Mutating an antibody Fv against adenosylmethionine-8-amino-7-oxononanoate aminotransferase

The target is adenosylmethionine-8-amino-7-oxononanoate aminotransferase from Planctomycetota, possibly just one domain of it.

Target sequence: MAAKITGSVVDISPSGDLITDLTAERLVGIGHSEETKIVVDDEFETFGIYGPEHQQPEMTLIAILEDGQPLRLHLVSDSASMMLGVKKGAPVQVH

Starting Fv, with the heavy and light chains each numbered sequentially: VH: QVQLVQSGAEVKKPGSSVKVSCKASGGRFSRLSISWVRQAPGQGLEWMGGIIIRIDKANYAQKFQGRVTITADESTSTAYMELSSLRSEDTAVYYCARAVAIRTPFGFWGQGTLVTVSS VL: DIQMTQSPSSLSASVGDRVTITCRASQSNRRGLNWYQQKPGKAPKLLIYAGRILQSGVPSRFSGSGSGTDFTLTISSLQPEDFATYYCQQSLGWTVTFGQGTKVEIK

Backbone model:
């Protein structure tokens, strides 16, 4: 079982992505697979940690981890911040 | 935790309209995405449409475009589905369901509302 | 339009059998399909989402697999409470589509 880790939203990108404090280093031990569960603001669930070339369908909430950048939550073709009403300080759990 | 309670069964004549309610409790209503799914007797599930309450945006299946209206009332924590110009083939159980993300999957369902359309 | 075809439309099986239900989508979906169980007179219940993720409280005898257009729900050892109708479901853009259902009956 992957270890539970909790971070938070620390910034909102211009496109509305939720930027977290969950770096690749902090995510050691929980794998980067399509089965990793992420819970945003105790309410919104998604599965998988993807690269920036994820090819996921529009209106899908996904987690993206790029080299040298922390985990971010992205709503394909829209603003995650505006659509979900999630702001800086919101908790982000990874299972 | 989120509970969805629907209005009671209805009997309607062809040509009339029906408005089914779906009252939510246990959560923040404005953050819900509510869909309506119907099931005719002996048939499968059919998505009719849904609403993202936070932005007051409803989208409909093409089959129902022009006949269905989905709304939400934040003051009563209630979503509504209204289907007009009823026909006998609209006889079905109508479910409301809450998505765990924006549109799907449907993790929480109302108990269903039977609408019978007969002359 | 997205079309979903489940196979078979019905099947008879005994307790302990391995049951396999397939779902074919007319368009590829990299997210995977959702699967629901429905018993008579009850609302559907979410079993699996994103192709293979078990919903909390769902027994491990249920599993999902597949990619692209072909997806499978497997029940490794059928139990008495598993006699129900099963639906796959896909969303693409704003459209949500269910398969027509597979009824699993006791033999």

Every structure and effect described here comes from a computed prediction, and none has been measured.

1. Heavy p.Arg54Val alters a CDR-H2 arginine that hydrogen-bonds to the backbone of target Met82 and lies against Leu84 and Gly85, at the end of a helix. Predicted affinity decreases sharply. The mutant cannot be placed reliably, but a short, nonpolar valine presumably has no way to replace that hydrogen bond.

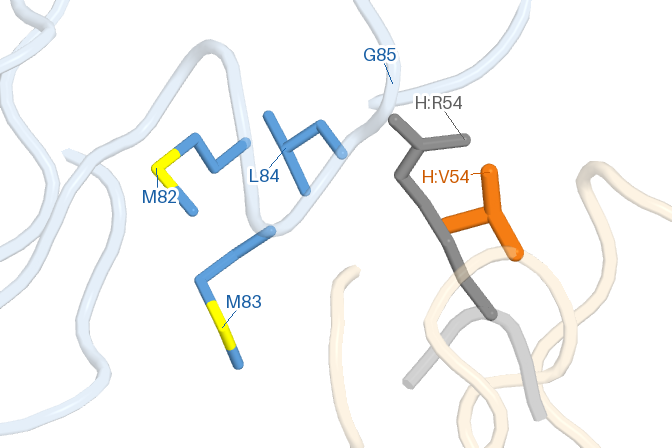
Heavy p.Arg54Val near target Met82, Met83, Leu84 and Gly85, with the old side chain gray, the new one orange and target residues blue. Dashes in these pictures mark polar contacts in a single prediction; the description keeps to bonds found in a majority of the models.

2. In CDR-H1, heavy p.Arg31His replaces a residue that forms salt bridges with target Asp41 and Glu43, rests against Glu43 and Phe44, and hydrogen-bonds to the Gly85 backbone. The calculation strongly disfavors it and yields no trustworthy pose. Histidine is shorter and mostly neutral, so it is probably a poor partner for these carboxylates.

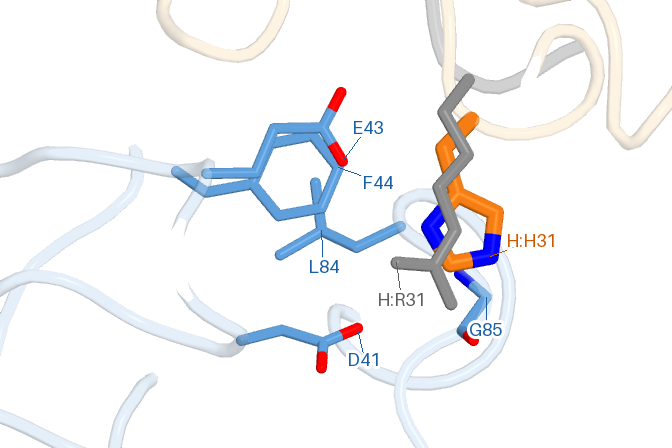
Heavy p.Arg31His with target Asp41, Glu43, Phe44, Leu84 and Gly85.

3. Light p.Arg52Lys changes a CDR-L2 arginine that lies along target Glu35 and makes a salt bridge with it. The mutation is predicted to impair binding. With the pose uncertain, I can only infer that keeping a positive charge here is not sufficient.

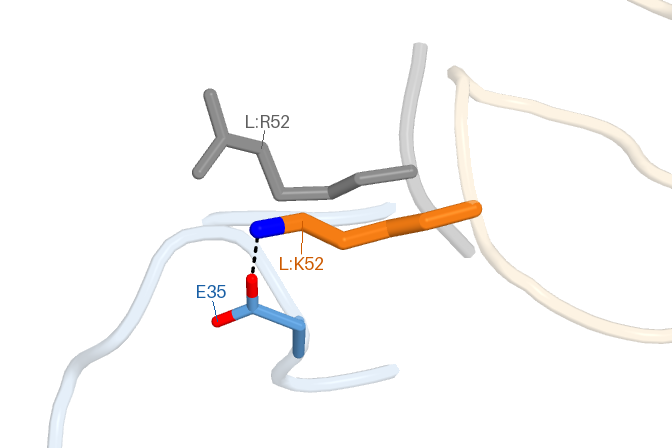
Light p.Arg52Lys beside target Glu35.

4. Light p.Tyr49Trp enlarges a framework aromatic that touches target Phe47. Predicted affinity is essentially unchanged, and the parent sequence stays. Tryptophan still meets Phe47, and light Arg30 gains a salt bridge to target Glu34. However, heavy Arg103 loses its hydrogen bonds to the backbone of target Glu58 and Met59, and heavy Arg31 fits less closely against Glu43. The larger ring seems to be tolerated without adding much.

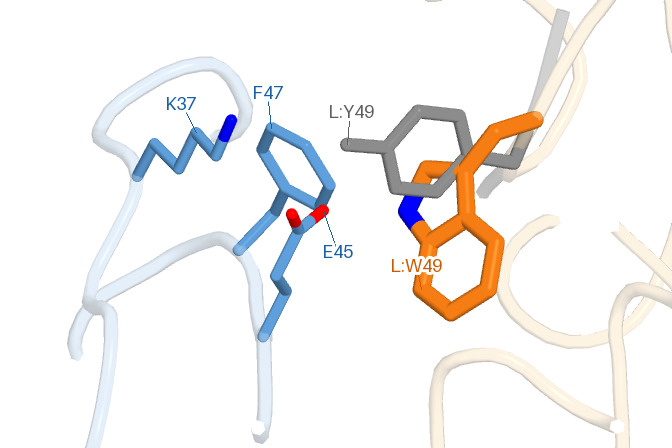
Light p.Tyr49Trp with target Lys37, Glu45 and Phe47.

5. Heavy p.Arg54Lys puts another long, basic side chain where arginine meets the target's Met82 backbone, Leu84 and Gly85. This is predicted to diminish binding greatly, and no dependable pose emerges. Since the charge is conserved, the site probably needs arginine's reach or its flat guanidinium group, which can donate hydrogen bonds in several directions.

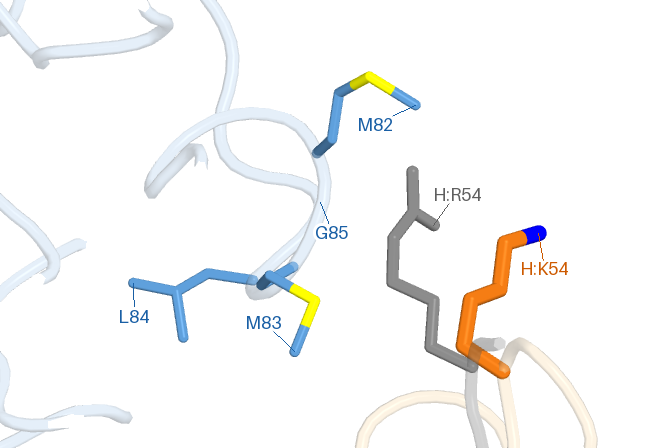
Heavy p.Arg54Lys, laid onto the earlier design's pose, with target Met82, Met83, Leu84 and Gly85.

6. Light p.Arg52Phe substitutes an aromatic ring for the arginine paired with target Glu35. Predicted affinity increases, and this mutant becomes the parent sequence. The ring lies against both Glu34 and Glu35, light Arg30 forms a salt bridge with Glu34, and heavy Ile102 reaches target Met59. The same heavy Arg103 and Arg31 contacts are lost as in mutant 4. Taken with the lysine result, this suggests that a broad, flat surface matters more than charge beside this acidic loop.

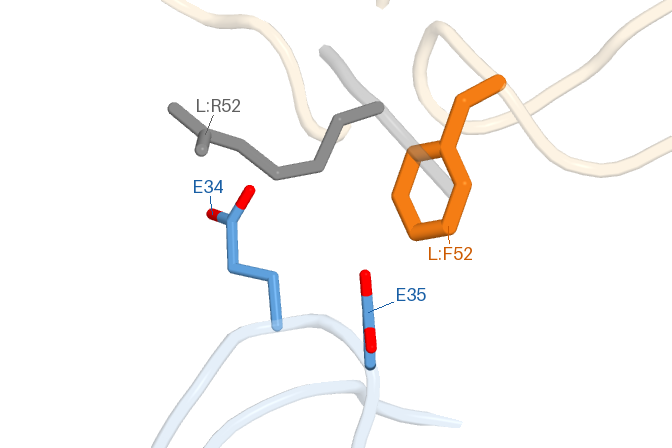
Light p.Arg52Phe with target Glu34 and Glu35.

7. Heavy p.Ile55Leu moves the branch point of a CDR-H2 side chain that rests on target Met83. The calculation disfavors the mutant. Leucine keeps that contact, but heavy Arg31 comes away from target Phe44, even as heavy Arg98 pairs with Glu43 and light Asn29 meets Pro57. Isoleucine's shape may seat the heavy chain better, though the contacts leave the cause unclear.

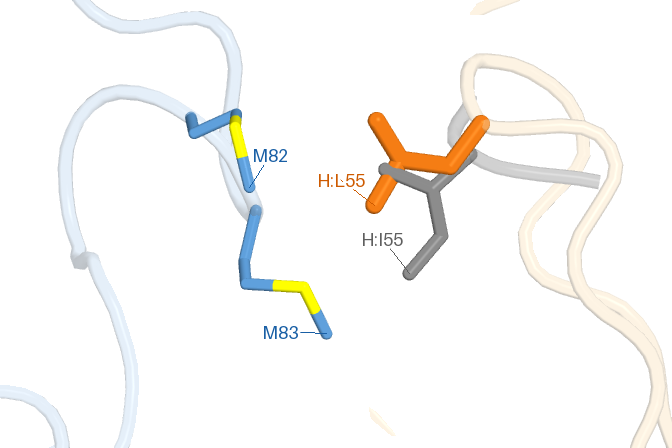
Heavy p.Ile55Leu with target Met82 and Met83.

8. Heavy p.Arg54Ser places a small hydroxyl side chain where arginine bonds to the target's Met82 backbone and covers Leu84 and Gly85. Predicted affinity decreases steeply. Serine does hydrogen-bond to the backbone of Met82 and Met83, but it no longer covers the next two residues. Hydrogen bonding alone appears insufficient, and neither valine, lysine nor serine reproduces arginine's combination of reach, shape and polarity.

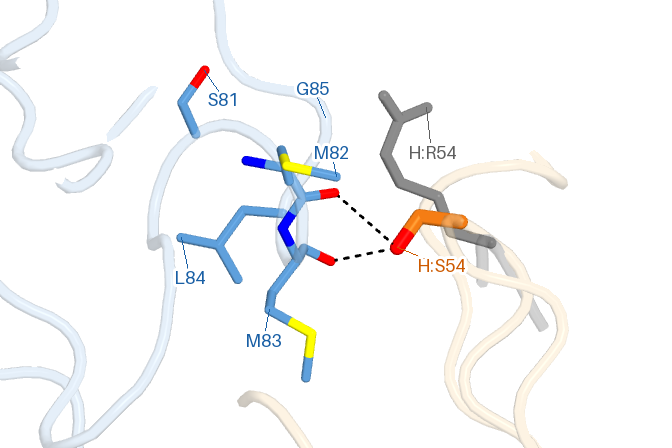
Heavy p.Arg54Ser with target Ser81, Met82, Met83, Leu84 and Gly85.

9. In CDR-L1, light p.Arg31Asn shortens a residue that hydrogen-bonds to target Thr46, Tyr50 and the Phe47 backbone, and also leans on Tyr50. The mutation is predicted to improve binding and is carried forward. Asparagine retains only the backbone bond, but light Phe52 now meets target Phe47, light Asn29 meets Pro57, and light Arg30 settles against Glu34. A compact amide may satisfy the strand backbone while letting its neighbors draw closer.

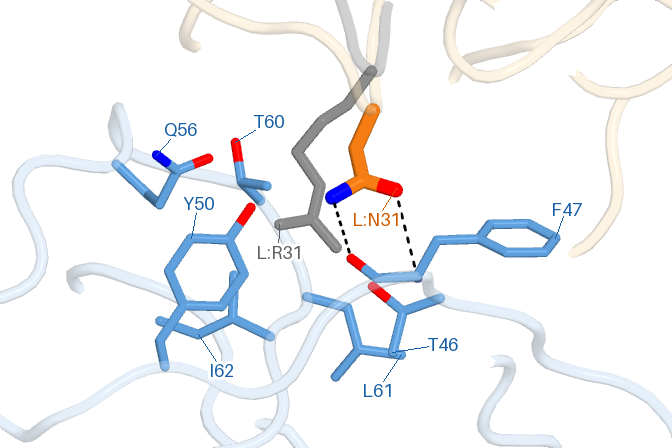
Light p.Arg31Asn with target Thr46, Phe47, Tyr50, Gln56, Thr60, Leu61 and Ile62.

10. Heavy p.Arg103Asn makes the same exchange in CDR-H3, where the arginine runs along target Met59 and, in the current model, bonds to its backbone. It is predicted to diminish binding. Asparagine only grazes target Thr60, while heavy Ile102 leaves Leu84 and light Phe52 leaves Phe47. The long side chain is probably needed to cover Met59.

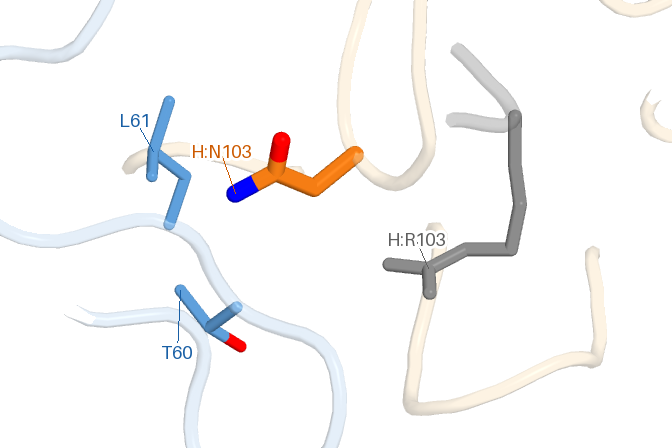
Heavy p.Arg103Asn, with the old binder laid onto the new pose, near target Thr60 and Leu61.

11. Heavy p.Ala101Ser adds a hydroxyl to a CDR-H3 alanine sitting against target Phe44. Predicted affinity decreases. Serine makes only slight contact with the ring, and heavy Arg31 and Val100 lose their contacts with it too. A polar group likely disturbs the close, nonpolar fit around this phenylalanine.

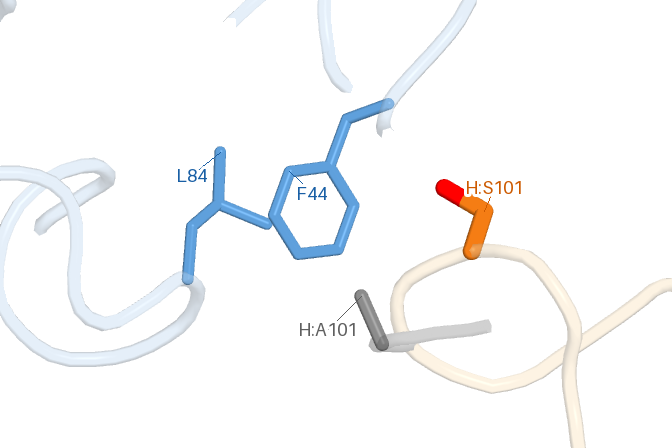
Heavy p.Ala101Ser with target Phe44 and Leu84.

12. Light p.Leu92Pro changes the CDR-L3 leucine that contacts target Pro57. This mutant is disfavored by the calculation. The new proline merely brushes Pro57 and Glu58, and light Arg30 sits less snugly on Glu34, although heavy Arg28 gains a salt bridge to Glu43. Proline has less reach than leucine and may also constrain the loop awkwardly.

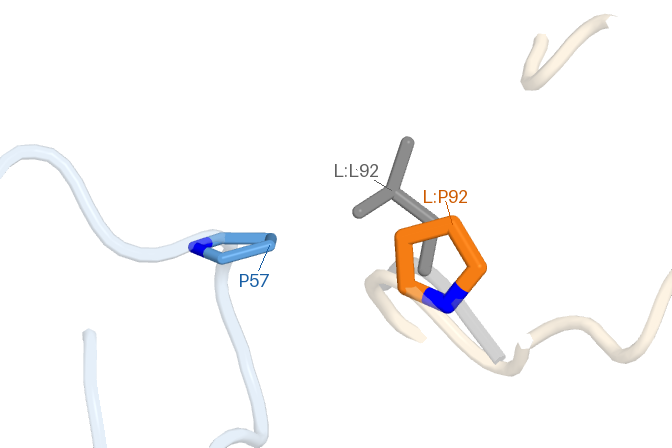
Light p.Leu92Pro beside target Pro57.

13. Light p.Asn29Arg lengthens and charges a CDR-L1 residue that also touches target Pro57. The mutation is predicted to impair binding severely. Arginine still contacts Pro57, while light Phe52 shifts from target Phe47 toward Glu34. Crowding could be responsible, but these modest changes do not explain so large an effect.

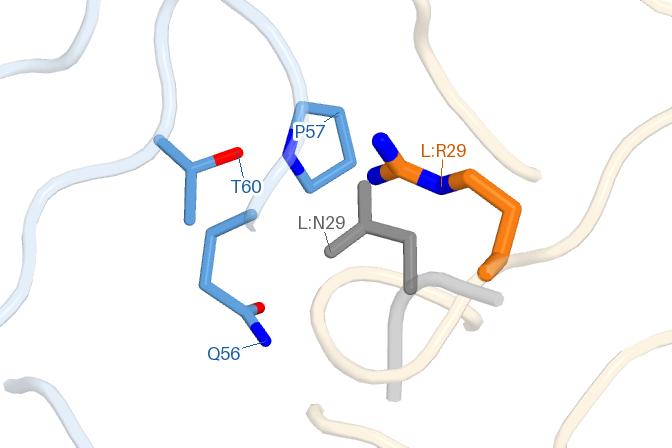
Light p.Asn29Arg with target Gln56, Pro57 and Thr60.

14. Heavy p.Arg31Ser trims the arginine that pairs with target Asp41 and Glu43 and lies against Phe44. Predicted affinity decreases. Serine scarcely reaches Glu43, and heavy Arg28 takes up a salt bridge there. Heavy Arg54 gains contact with target Leu84 but loses its Met82 bond, while heavy Val100 and Arg103 slip off Phe44 and Met59, respectively. As with histidine, the likely problem is losing a long cation that spans the acidic pair.

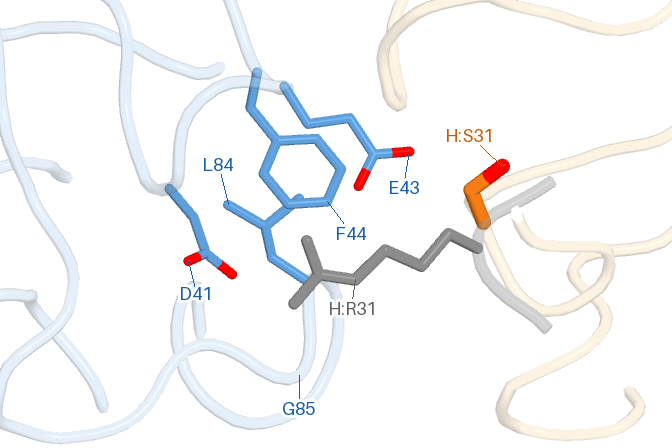
Heavy p.Arg31Ser with target Asp41, Glu43, Phe44, Leu84 and Gly85.

15. Light p.Ile53Ala reduces a CDR-L2 side chain that rests against target Phe47. This is predicted to boost binding, so the mutant becomes the parent sequence. Alanine still touches Phe47, and light Tyr49 now lies against target Glu45. Removing bulk plausibly lets the light chain sit closer to this strand.

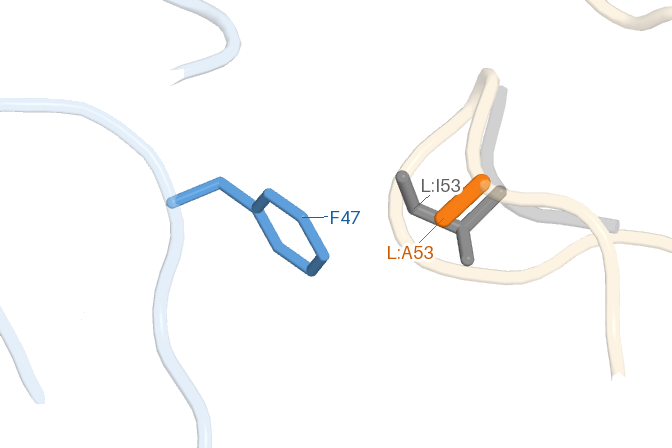
Light p.Ile53Ala beside target Phe47.

16. Heavy p.Leu32His alters a CDR-H1 residue with no persistent target contact. The calculation is indifferent, and leucine is retained. Histidine makes no lasting contact either, which probably explains the lack of effect.

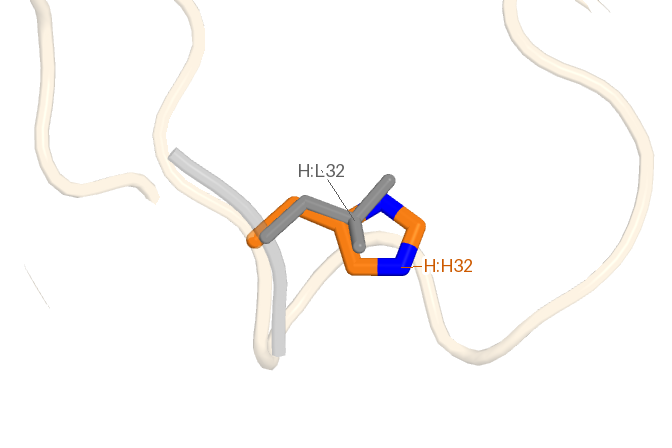
Heavy p.Leu32His, with no target residue near enough to be drawn.

17. Light p.Tyr49Arg replaces the framework tyrosine, which now hydrogen-bonds to target Glu45 and lies against Glu45 and Phe47. Predicted affinity holds about steady, so the parent sequence is kept. Arginine makes a salt bridge with Glu45 but also approaches the positively charged target Lys37. Light Asn31 gains contact with Phe47, and light Arg30 trades its backbone bond and close fit at Glu34 for a salt bridge with Glu35. The gains and losses may simply cancel.

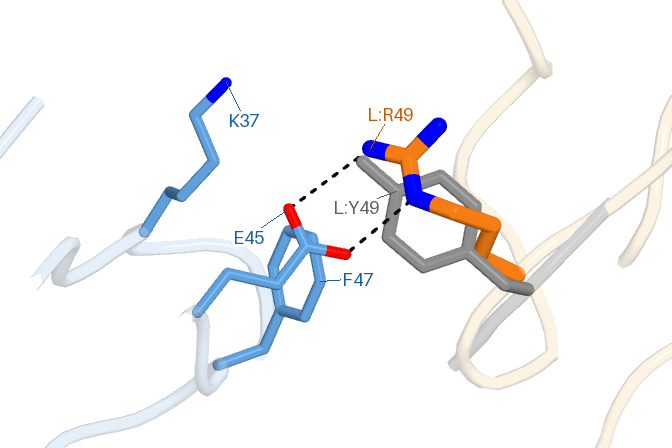
Light p.Tyr49Arg with target Lys37, Glu45 and Phe47.

18. Heavy p.Val100Lys introduces a charge where a CDR-H3 valine nestles against target Glu43 and Phe44. The calculation disfavors it. Lysine only skims Glu43, Phe44 and Glu45, and it is heavy Arg98 that gains a salt bridge to Glu43. Despite the nearby acids, compact nonpolar contact appears to be worth more here.

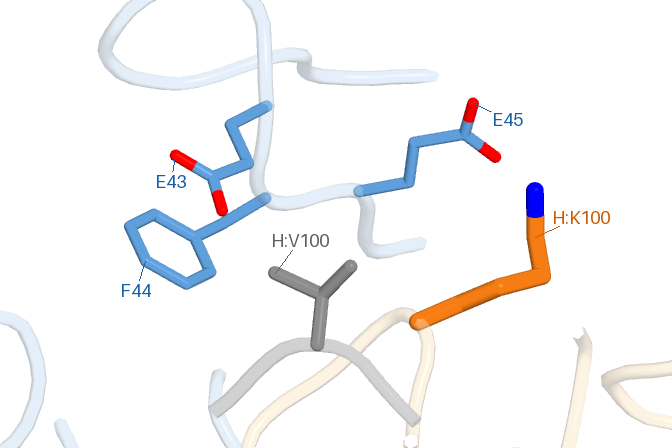
Heavy p.Val100Lys with target Glu43, Phe44 and Glu45.

The best design overall is mutant 15, which carries light p.Arg31Asn, p.Arg52Phe and p.Ile53Ala with the heavy chain unchanged. Its predicted affinity is far higher than that of the starting Fv, and its interface is modelled with confidence.

Final sequence: VH: QVQLVQSGAEVKKPGSSVKVSCKASGGRFSRLSISWVRQAPGQGLEWMGGIIIRIDKANYAQKFQGRVTITADESTSTAYMELSSLRSEDTAVYYCARAVAIRTPFGFWGQGTLVTVSS VL: DIQMTQSPSSLSASVGDRVTITCRASQSNRNGLNWYQQKPGKAPKLLIYAGFALQSGVPSRFSGSGSGTDFTLTISSLQPEDFATYYCQQSLGWTVTFGQGTKVEIK

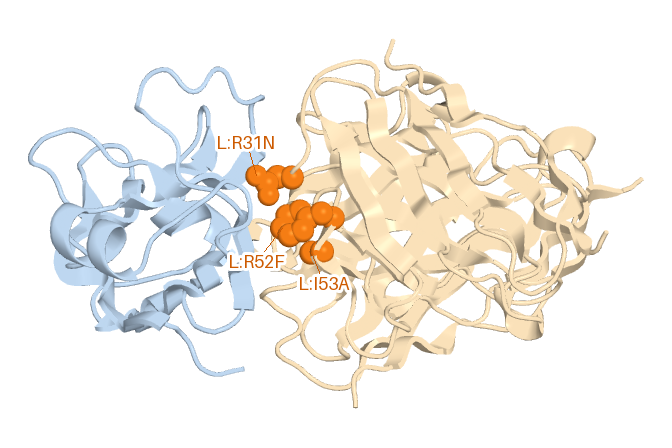
The whole final complex, with the target pale blue, the binder pale orange and side chains that differ from the start as orange spheres.

On the heavy chain, the predictions favor arginine at three sites: position 31 for target Asp41 and Glu43, position 54 for the Met82 backbone, Leu84 and Gly85, and position 103 along Met59. Between them they favor nonpolar side chains, with heavy Val100 and Ala101 against target Phe44 and heavy Ile55 against Met83. Heavy Ile102, never mutated, spans target Met59, Leu75, Met83 and Leu84 in the final model.

On the light chain, they favor a close fit around target Phe47. That means a flat ring at position 52, also covering Glu35, a small residue at 53, and a short amide at 31, which in the final model bonds to the Phe47 backbone and Tyr50. Light position 49 accepts tyrosine, tryptophan or arginine about equally. Light Asn29 and Leu92 suit target Pro57, while the untested light Arg30, Gly93 and Trp94 engage Glu34, the Glu58 backbone and Met59, respectively.

The predictions argue against replacing the three heavy-chain arginines, putting polar groups at heavy 100 or 101, or placing arginine at light 29 or proline at light 92. Although the target surface is rich in acids, a nearby carboxylate is not reason enough to choose a positive charge, since shape and fit often seem to count for more.